Redesigning an antibody Fv against a bacterial anti-sigma factor antagonist

The target is a bacterial anti-sigma factor antagonist: MEIVTKKEKGAVVVLLNGKLDAGSSPELEKEIDKIAAEGEKHLILDLAQLSYISSAGLRVILAGSKKLKNKQGSLYVSALGSMVREVFEVSGFSSIIPIFPSSDEALKKIG

The starting Fv, numbered sequentially along each chain, is: VH: DVQLKQSGPGLVQPSQSLSITCTVSGFSLTDYQVHWVRQSPGKGLEWLGVIAGNGKTRYNAAFISRLTISKDNSKSQVFFKMNSLQANDTGIYYCGRGDLFFTIDYWGQGTSVTVSS VL: DIQMTQTTSSLSASLGDRVTISCRASQDIGKEVNWYQQKPDGTVKLLIYYASKLASGVPSRFSGSGSGTDYSLTISNLEQEDIATYFCQQGDEFPWTFGGGTKLEIK

Structure prediction before any mutation:
């Protein structure tokens, strides 16, 4: 899985390319931890290029969301493809993680 | 107290449909998932599908052509219907509560189903 | 689909014994393993979730461990009420899948 991080005004956008599963989840966890440690409060996970997510992946997103909330920030998710969206909806994550159609829409809401 | 109570037939003839109602108490069907699992002598425990709090469903691909899960939130009831039963569908069918932790934390008592020739 | 393997199908032990039941996944499942107890009357109860977390109301003599592909359930100080079949289950991806079960008898 590839992770591309870019700082925008008011938030950090983290783009994921590939699969978020048990094997790749530690890499995302480390990136979220780094971003939070640098004092960033708003993180957008851009999932436009994510083809697959497992429960292990969802658990890292939930932990990241709680970590940012504890630092008075938030974690947002954007650009869900149909298969990943189905997993979010069936697992109940769509009711607890803010989801936007795109990172641009999420940035407008933060800014 | 969280409870899931199952009703439905014990004996089914081949090619007929199986219908089981899972009546829940102690939680809202809008807040939790309900999963269906069966136990058969030939294949042990098999996950059949789920209905989420928002009504979205997901089915095991092996059963998707003949399985329908639905619910009535106001009656606290989840409905399981499987068509075209054959002898190898004989087993115990369970409903169970699920949440964000990817578990089945409370189980119904099971419905024993025998498909006889 | 992820295959879950419990190589021991039955186990006999004495009261007070410590037993360990193993479960292997066909791929890394990130500790997304649950353990269930099925009593002889067919009732099923969650014991352990997320590989090692104790479910509500479960005695502390039950514990779970493991990571990657290898997981185990340990029952210390066996009691008569522990006569049951124990199943592991992966919750990492649909369809959720179960191990074949380990039937525990007390001699």
């Amino acid at each position: 899985m590839e992770i591309v991080t870019k700082k925008e005004k008011g938030a950090v956008v983290v783009l994921l390319n590939g699969k978020l599963d048990a094997g790749s989840s530690p890499e995302l966890e480390k990136e979220i931890d780094k971003i939070a440690a640098e004092g960033e409060k708003h993180l957008i996970l851009d999932l436009a290029q994510l083809s697959y997510i497992s429960s292990a992946g969802l658990r890292v997103i939930l932990a990241g969301s709680k970590k940012l909330k504890n630092k008075q920030g938030s974690l947002y998710v954007s650009a869900l493809g149909s298969m990943v969206r189905e997993v979010f909806e069936v697992s109940g994550f769509s009711s607890i993680i803010p989801i936007f159609p795109s990172s641009d829409e999420a940035l407008k809401k933060i800014g | 107290d969280v409870q899931l109570k199952q009703s439905g037939p014990g004996l089914v003839q081949p090619s007929q449909s199986l219908s089981i109602t899972c009546t829940v108490s102690g939680f809202s069907l809008t807040d939790y998932q309900v999963h269906w699992v069966r136990q058969s002598p030939g294949k042990g425990l098999e996950w059949l599908g789920v209905i989420a709090g928002n009504g979205k469903t997901r089915y095991n691909a092996a059963f998707i052509s003949r399985l329908t899960i639905s619910k009535d939130n106001s009656k606290s009831q989840v409905f399981f219907k499987m068509n075209s039963l054959q002898a190898n569908d004989t087993g115990i069918y369970y409903c169970g509560r699920g949440d964000l932790f990817f578990t089945i934390d409370y189980w119904g008592q099971g419905t024993s189903v025998t498909v006889s020739s | 689909d992820i295959q879950m393997t419990q190589t021991t199908s039955s186990l006999s032990a004495s009261l007070g014994d410590r037993v360990t039941i193993s479960c292997r996944a066909s791929q890394d499942i990130g500790k997304e393993v649950n353990w269930y107890q099925q009593k002889p009357d067919g009732t099923v109860k969650l014991l352990i979730y997320y590989a090692s977390k104790l479910a509500s109301g479960v005695p502390s003599r039950f514990s779970g461990s493991g990571s990657g592909t290898d997981y185990s359930l340990t029952i210390s100080n066996l009691e008569q009420e522990d006569i049951a079949t124990y199943f592991c289950q992966q919750g990492d991806e649909f369809p959720w899948t179960f191990g074949g079960g380990t039937k525990l008898e007390i001699k």

All structures and binding effects here are model predictions, so experiments might show something different.

Step 1 makes two swaps in the starting design, heavy-chain A52→L and light-chain G30→Y. The alanine rests against target V90, while the glycine grazes target A22 and A56. The variant's affinity is estimated to be far lower than that of the parent, meaning the best design so far. No reliable bound structure emerges, so contacts cannot explain the drop, though either larger side chain may lack room.

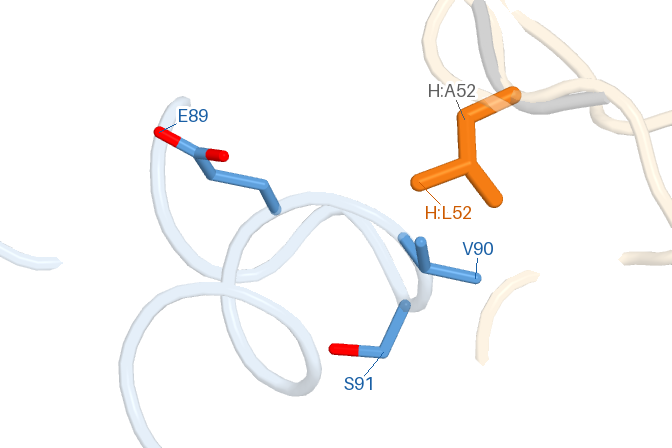
Heavy-chain A52→L, overlaid on the parent's pose, with the old side chain gray, the new one orange and target E89, V90 and S91 blue. The close-ups each come from a single predicted structure, whose polar contacts are dashed; the description keeps to bonds found in a majority of the models.

Step 2 pairs heavy-chain F102→Y with light-chain E32→D. The phenylalanine lies against target S55, L58, R59 and F93, and the glutamate touches S55 and forms a salt bridge with R59. The pair is expected to weaken the complex. The tyrosine shifts to target V90 and S91, hydrogen bonding to the V87 and S91 backbone. The aspartate keeps the bridge and bonds to S55, but light-chain D92 loses bonds to the target backbone at S55 and A56. The new polar contacts probably do not repay what is displaced.

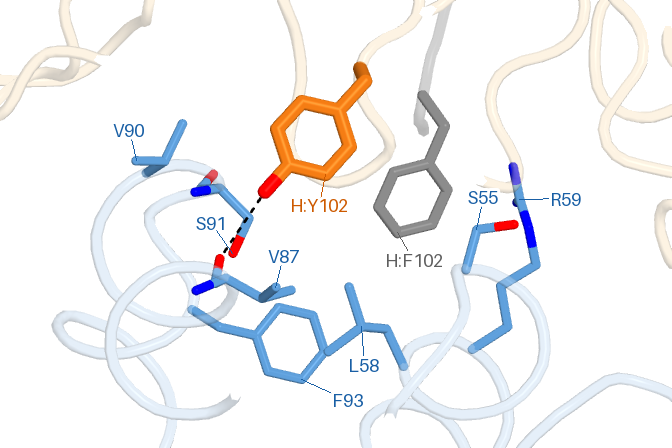
Heavy-chain F102→Y among target S55, L58, R59, V87, V90, S91 and F93.

Step 3 combines heavy-chain N54→Y with light-chain G30→Y. The asparagine only brushes target E89, as the glycine does A22 and A56. Compared with the parent, these swaps are predicted to reduce affinity sharply. The complex cannot be modelled with confidence. Sharing G30→Y with step 1 casts suspicion on that swap, but neither step isolates it.

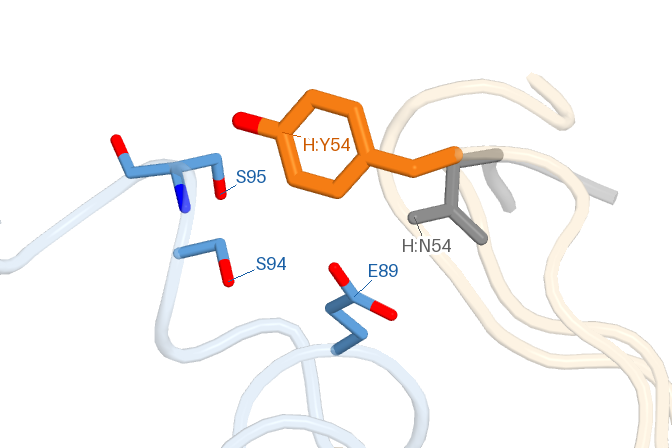
Heavy-chain N54→Y near target E89, S94 and S95.

Step 4 makes heavy-chain L100→G with light-chain D28→L and G30→A. L100 nestles against target G92, F93 and I96, while both light-chain residues skim the area around target A22. The resulting binder is predicted to grip far less firmly. The new alanine meets A22 and the new leucine stays peripheral, but heavy-chain G100 hardly reaches target S91. Removing a side chain from a hydrophobic patch, and perhaps loosening its loop, is the likeliest cost.

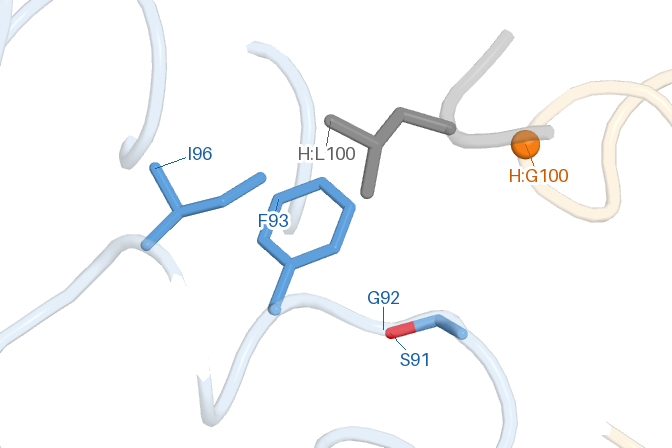
Heavy-chain L100→G beside target S91, G92, F93 and I96.

Step 5 tries heavy-chain T57→L and light-chain D28→I. Both old residues are marginal, the threonine near target E86 and the aspartate near A22 and G23. With these swaps, the complex is expected to form less readily. The leucine remains marginal, the isoleucine settles against A22, and light-chain E32 gains a hydrogen bond to target S55. These contacts do not account for the decline.

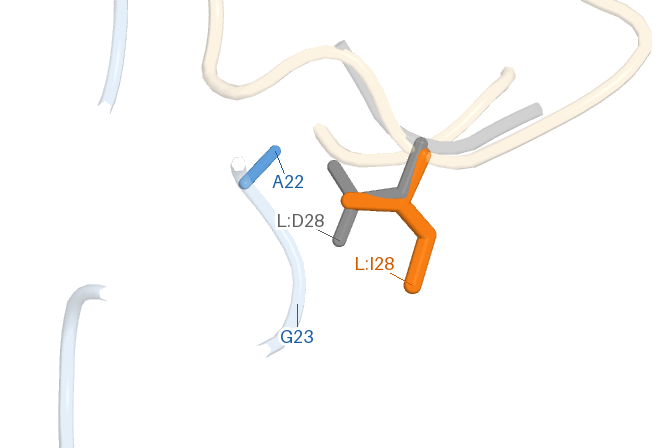
Light-chain D28→I next to target A22 and G23.

Step 6 joins heavy-chain T57→S, at the fringe of target E86, to light-chain D92→L. The aspartate hydrogen bonds to target S54, S55 and A56. Affinity is estimated to be far below the parent's. The serine makes no lasting contact, and the leucine merely grazes target Y52. Despite some new contacts elsewhere, light-chain E32 loses its salt bridge, and light-chain G91 and E93 lose hydrogen bonds. Position 92 seems to anchor a polar network that a hydrocarbon side chain cannot support.

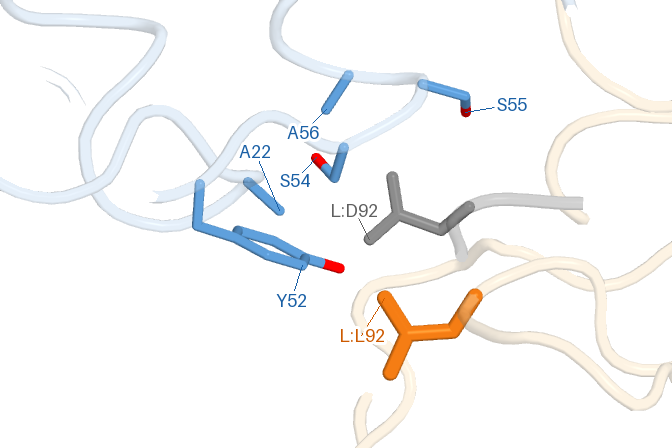
Light-chain D92→L with target A22, Y52, S54, S55 and A56.

Step 7 makes heavy-chain N54→S and K56→R. The asparagine lightly touches target E89, with which the lysine forms a salt bridge. The swaps are expected to leave the complex about as stable, and the parent stays. The serine is as peripheral as before, while the arginine keeps the bridge and leans on target E86 and E89. Conserving the positive charge probably preserves what matters.

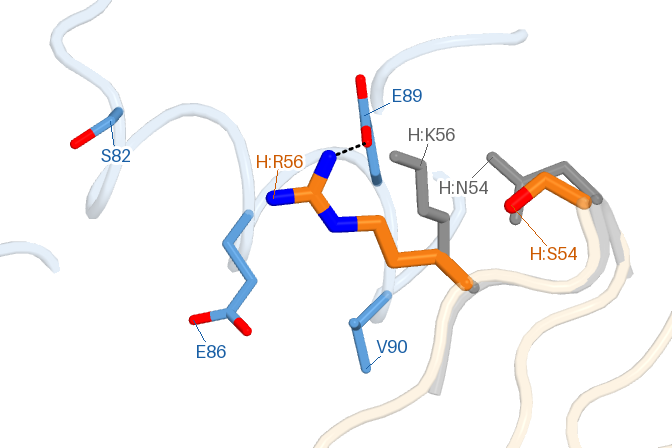
Heavy-chain K56→R and N54→S near target S82, E86, E89 and V90.

Step 8 combines heavy-chain R58→D and F102→T with light-chain Y50→R. R58 forms a salt bridge with target E86, F102 covers the patch around target L58 and F93, and Y50 lies against target R59. The trio is predicted to reduce affinity greatly. The bridge disappears, the threonine scarcely reaches target S55, and heavy-chain L100 loses F93. The new arginine also puts a positive charge beside R59. Mismatched charges and lost hydrophobic contact could each contribute.

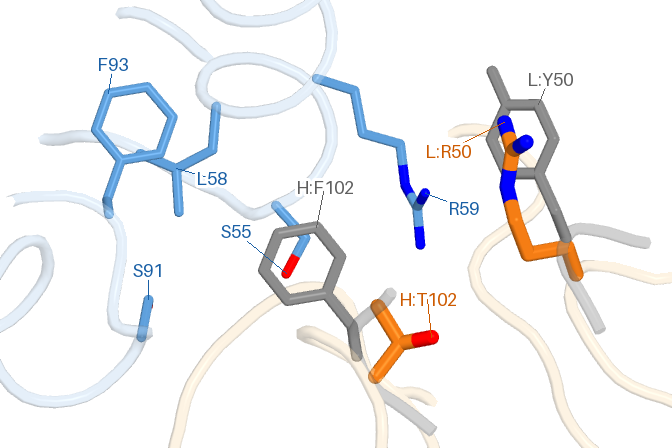
Heavy-chain F102→T and light-chain Y50→R with target S55, L58, R59, S91 and F93.

Step 9 pairs heavy-chain T57→I with light-chain D92→E. The threonine skims target E86, and the aspartate bonds to target S54 through A56. This yields a binder predicted to grip more firmly, and it becomes the parent. The isoleucine still only skims E86. The glutamate retains bonds to S54, S55 and A56 and also reaches target A22, touching it and bonding to its backbone. Its extra methylene plausibly extends the network, although the two swaps are not tested apart.

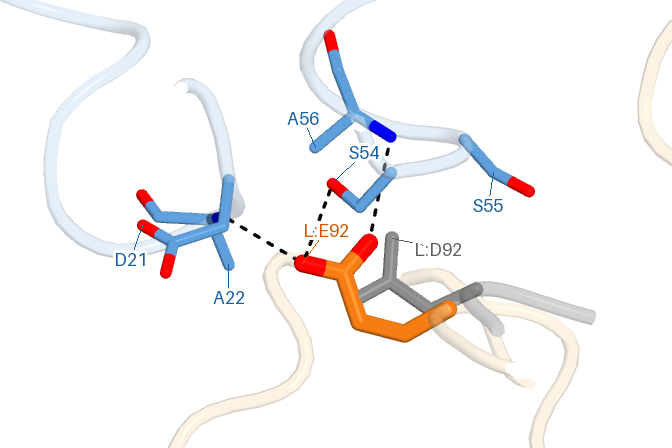
Light-chain D92→E with target D21, A22, S54, S55 and A56.

Step 10 makes heavy-chain D99→A and F101→M with light-chain E92→N. In this parent, F101 covers target L58, R59, L62 and F93, with its neighbor F102 over at V90 and S91. D99 brushes target S91, and E92 holds its extended network. The complex is expected to form far less readily. The alanine has no stable contact, the methionine offers just a backbone bond to R59, and the asparagine keeps only the backbone bond to target S55. Losing both aromatic packing and side-chain hydrogen bonds probably explains the fall.

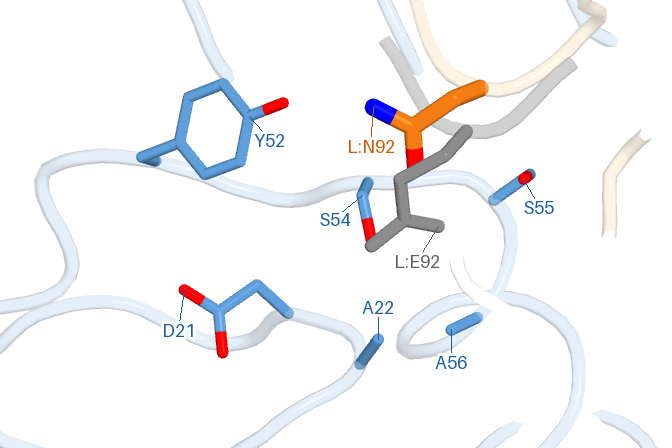
Light-chain E92→N with target D21, A22, Y52, S54, S55 and A56.

Step 11 tries heavy-chain R58→N, F101→L and F102→W. The arginine pairs with target E86, F101 occupies the patch around target L58, and F102 touches target V90 and S91. Estimated affinity is far lower than the parent's. The asparagine loses E86, and the leucine hardly meets target R59. The tryptophan moves onto target S55, L58, R59 and F93, but one large ring apparently cannot make up for both phenylalanines and the salt bridge.

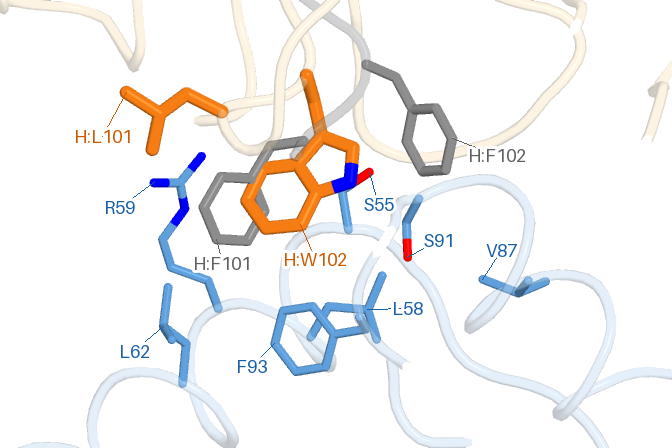
Heavy-chain F102→W and F101→L among target S55, L58, R59, L62, V87, S91 and F93.

Step 12 makes heavy-chain A52→M and N54→Y. The alanine sits against target V90, and the asparagine grazes target E89 and S94. The pair is expected to weaken the complex severely. There is no dependable structure from which to read contacts. Together with steps 1 and 3, however, the result suggests that this heavy-chain loop has little room for bulk.

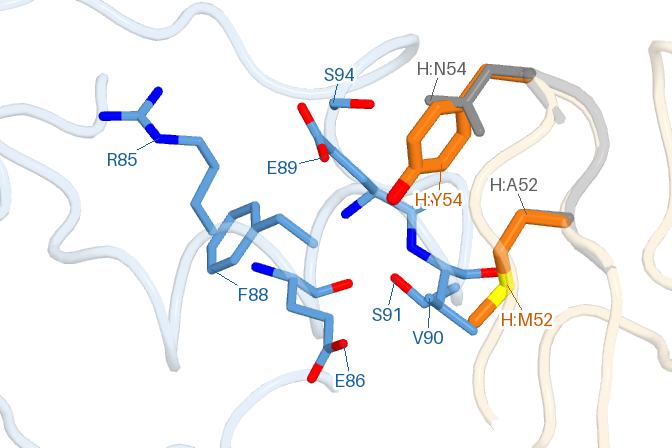
Heavy-chain N54→Y and A52→M, overlaid on the parent's pose, near target E86, E89, V90, S91 and S94.

Step 13 makes light-chain Y50→L and F94→L. The tyrosine rests on target R59, while the phenylalanine lightly touches target Y52, V87 and V90. The swaps are predicted to reduce affinity steeply, and the binding geometry becomes uncertain. An aromatic face suits arginine's flat, charged end, so losing the tyrosine is a plausible but unconfirmed cause.

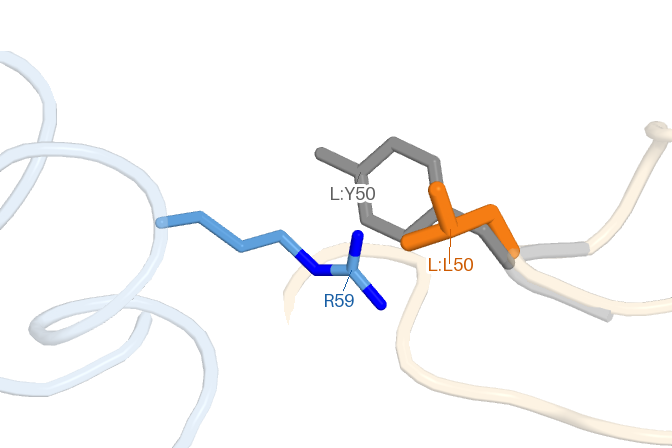
Light-chain Y50→L, overlaid on the parent's pose, beside target R59.

Step 14 combines light-chain E32→D and E93→K. E32 contacts target S55 and A56 and bridges to R59, while E93 lies against target Y52. The resulting binder is predicted to grip less firmly. Yet the aspartate keeps the bridge and bonds to S55, and the lysine adds a salt bridge with target D21. The shorter acid's lost packing may matter, since step 2 also shortens it, but the contacts give no clear answer.

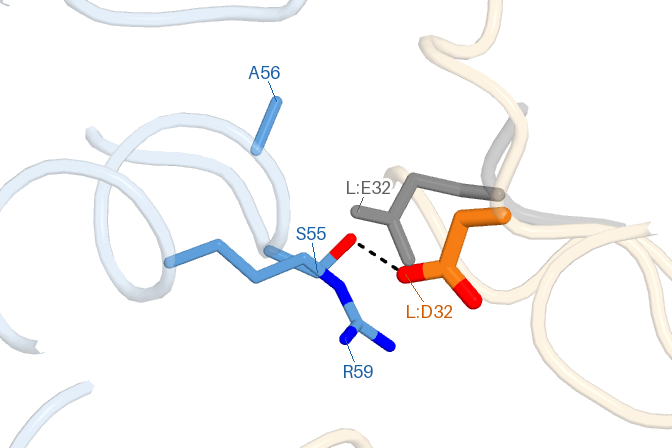
Light-chain E32→D with target S55, A56 and R59.

Step 15 makes heavy-chain A52→G and K56→R with light-chain E93→M. The alanine touches target V90, the lysine touches V90 and bridges to E89, and the glutamate rests on target Y52. The complex is expected to form more readily, so all three swaps carry forward. The arginine now bridges to both E86 and E89, the glycine eases off V90, and the methionine stays on Y52, which gains a bond from the light-chain F94 backbone. Because K56→R brings no clear gain in step 7, its partners may matter here, perhaps with glycine letting the loop settle closer.

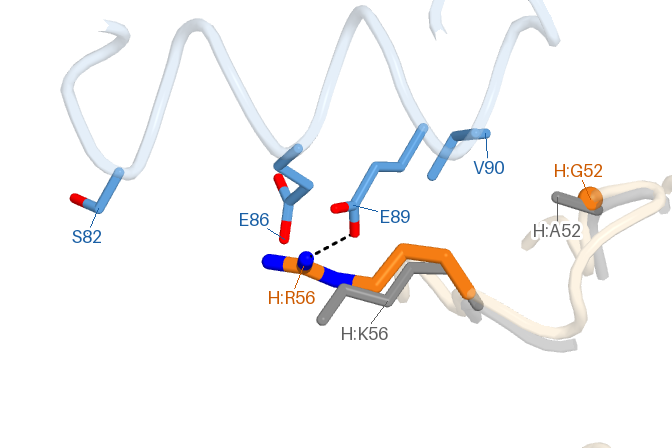
Heavy-chain K56→R and A52→G near target S82, E86, E89 and V90.

Step 16 pairs light-chain G91→N and F94→P. Both old residues hydrogen bond through their backbones, the glycine to target S55 and the phenylalanine to target Y52. The pair is predicted to enhance affinity and is kept. The asparagine preserves the S55 bond, while the proline, which lacks a backbone amide hydrogen, only brushes Y52. Elsewhere, the heavy-chain F101 backbone gains a bond to S55, and light-chain E32 regains target A56. The benefit may be indirect, through a stiffer or better seated loop.

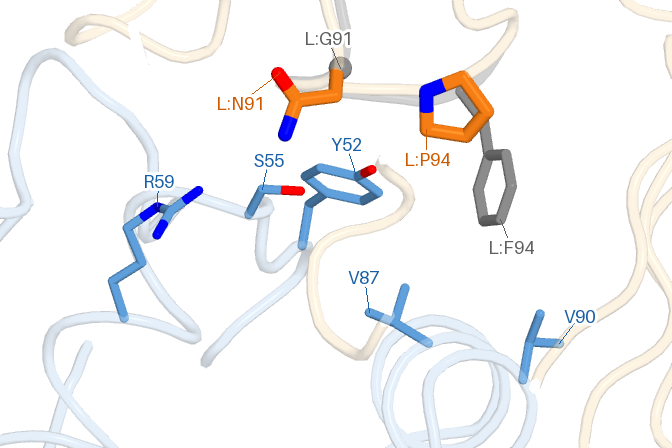
Light-chain F94→P and G91→N with target Y52, S55, R59, V87 and V90.

The best design carries heavy-chain A52→G, K56→R and T57→I with light-chain G91→N, D92→E, E93→M and F94→P. It is predicted to bind far better than the start, with a confidently modelled interface.

Its sequence is: VH: DVQLKQSGPGLVQPSQSLSITCTVSGFSLTDYQVHWVRQSPGKGLEWLGVIGGNGRIRYNAAFISRLTISKDNSKSQVFFKMNSLQANDTGIYYCGRGDLFFTIDYWGQGTSVTVSS VL: DIQMTQTTSSLSASLGDRVTISCRASQDIGKEVNWYQQKPDGTVKLLIYYASKLASGVPSRFSGSGSGTDYSLTISNLEQEDIATYFCQQNEMPPWTFGGGTKLEIK

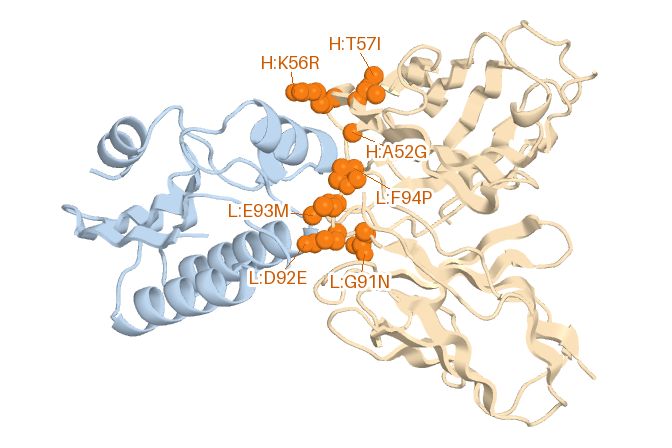
The whole final complex, with the target pale blue, the binder pale orange and side chains that differ from the start as orange spheres.

Against this target, the predictions favor a hydrophobic heavy-chain center: L100 on target G92, F93 and I96, F101 on L58, R59, L62 and F93, and F102 on V87, V90 and S91. Beside it, they favor positive side chains at heavy-chain 56 and 58, facing target E86 and E89. Target R59 is best met by light-chain E32 and the aromatic Y50. A glutamate at light-chain 92 links target A22 to S54 through A56, and N91, M93 and P94 suit the loop around it.

The predictions disfavor variants that add bulk at heavy-chain 52 and 54 or light-chain 30, trim the hydrophobic center, shorten light-chain E32, remove the acid at light-chain 92, or set like charges opposite each other. Since every swap comes with at least one other, these preferences are inferred from combinations.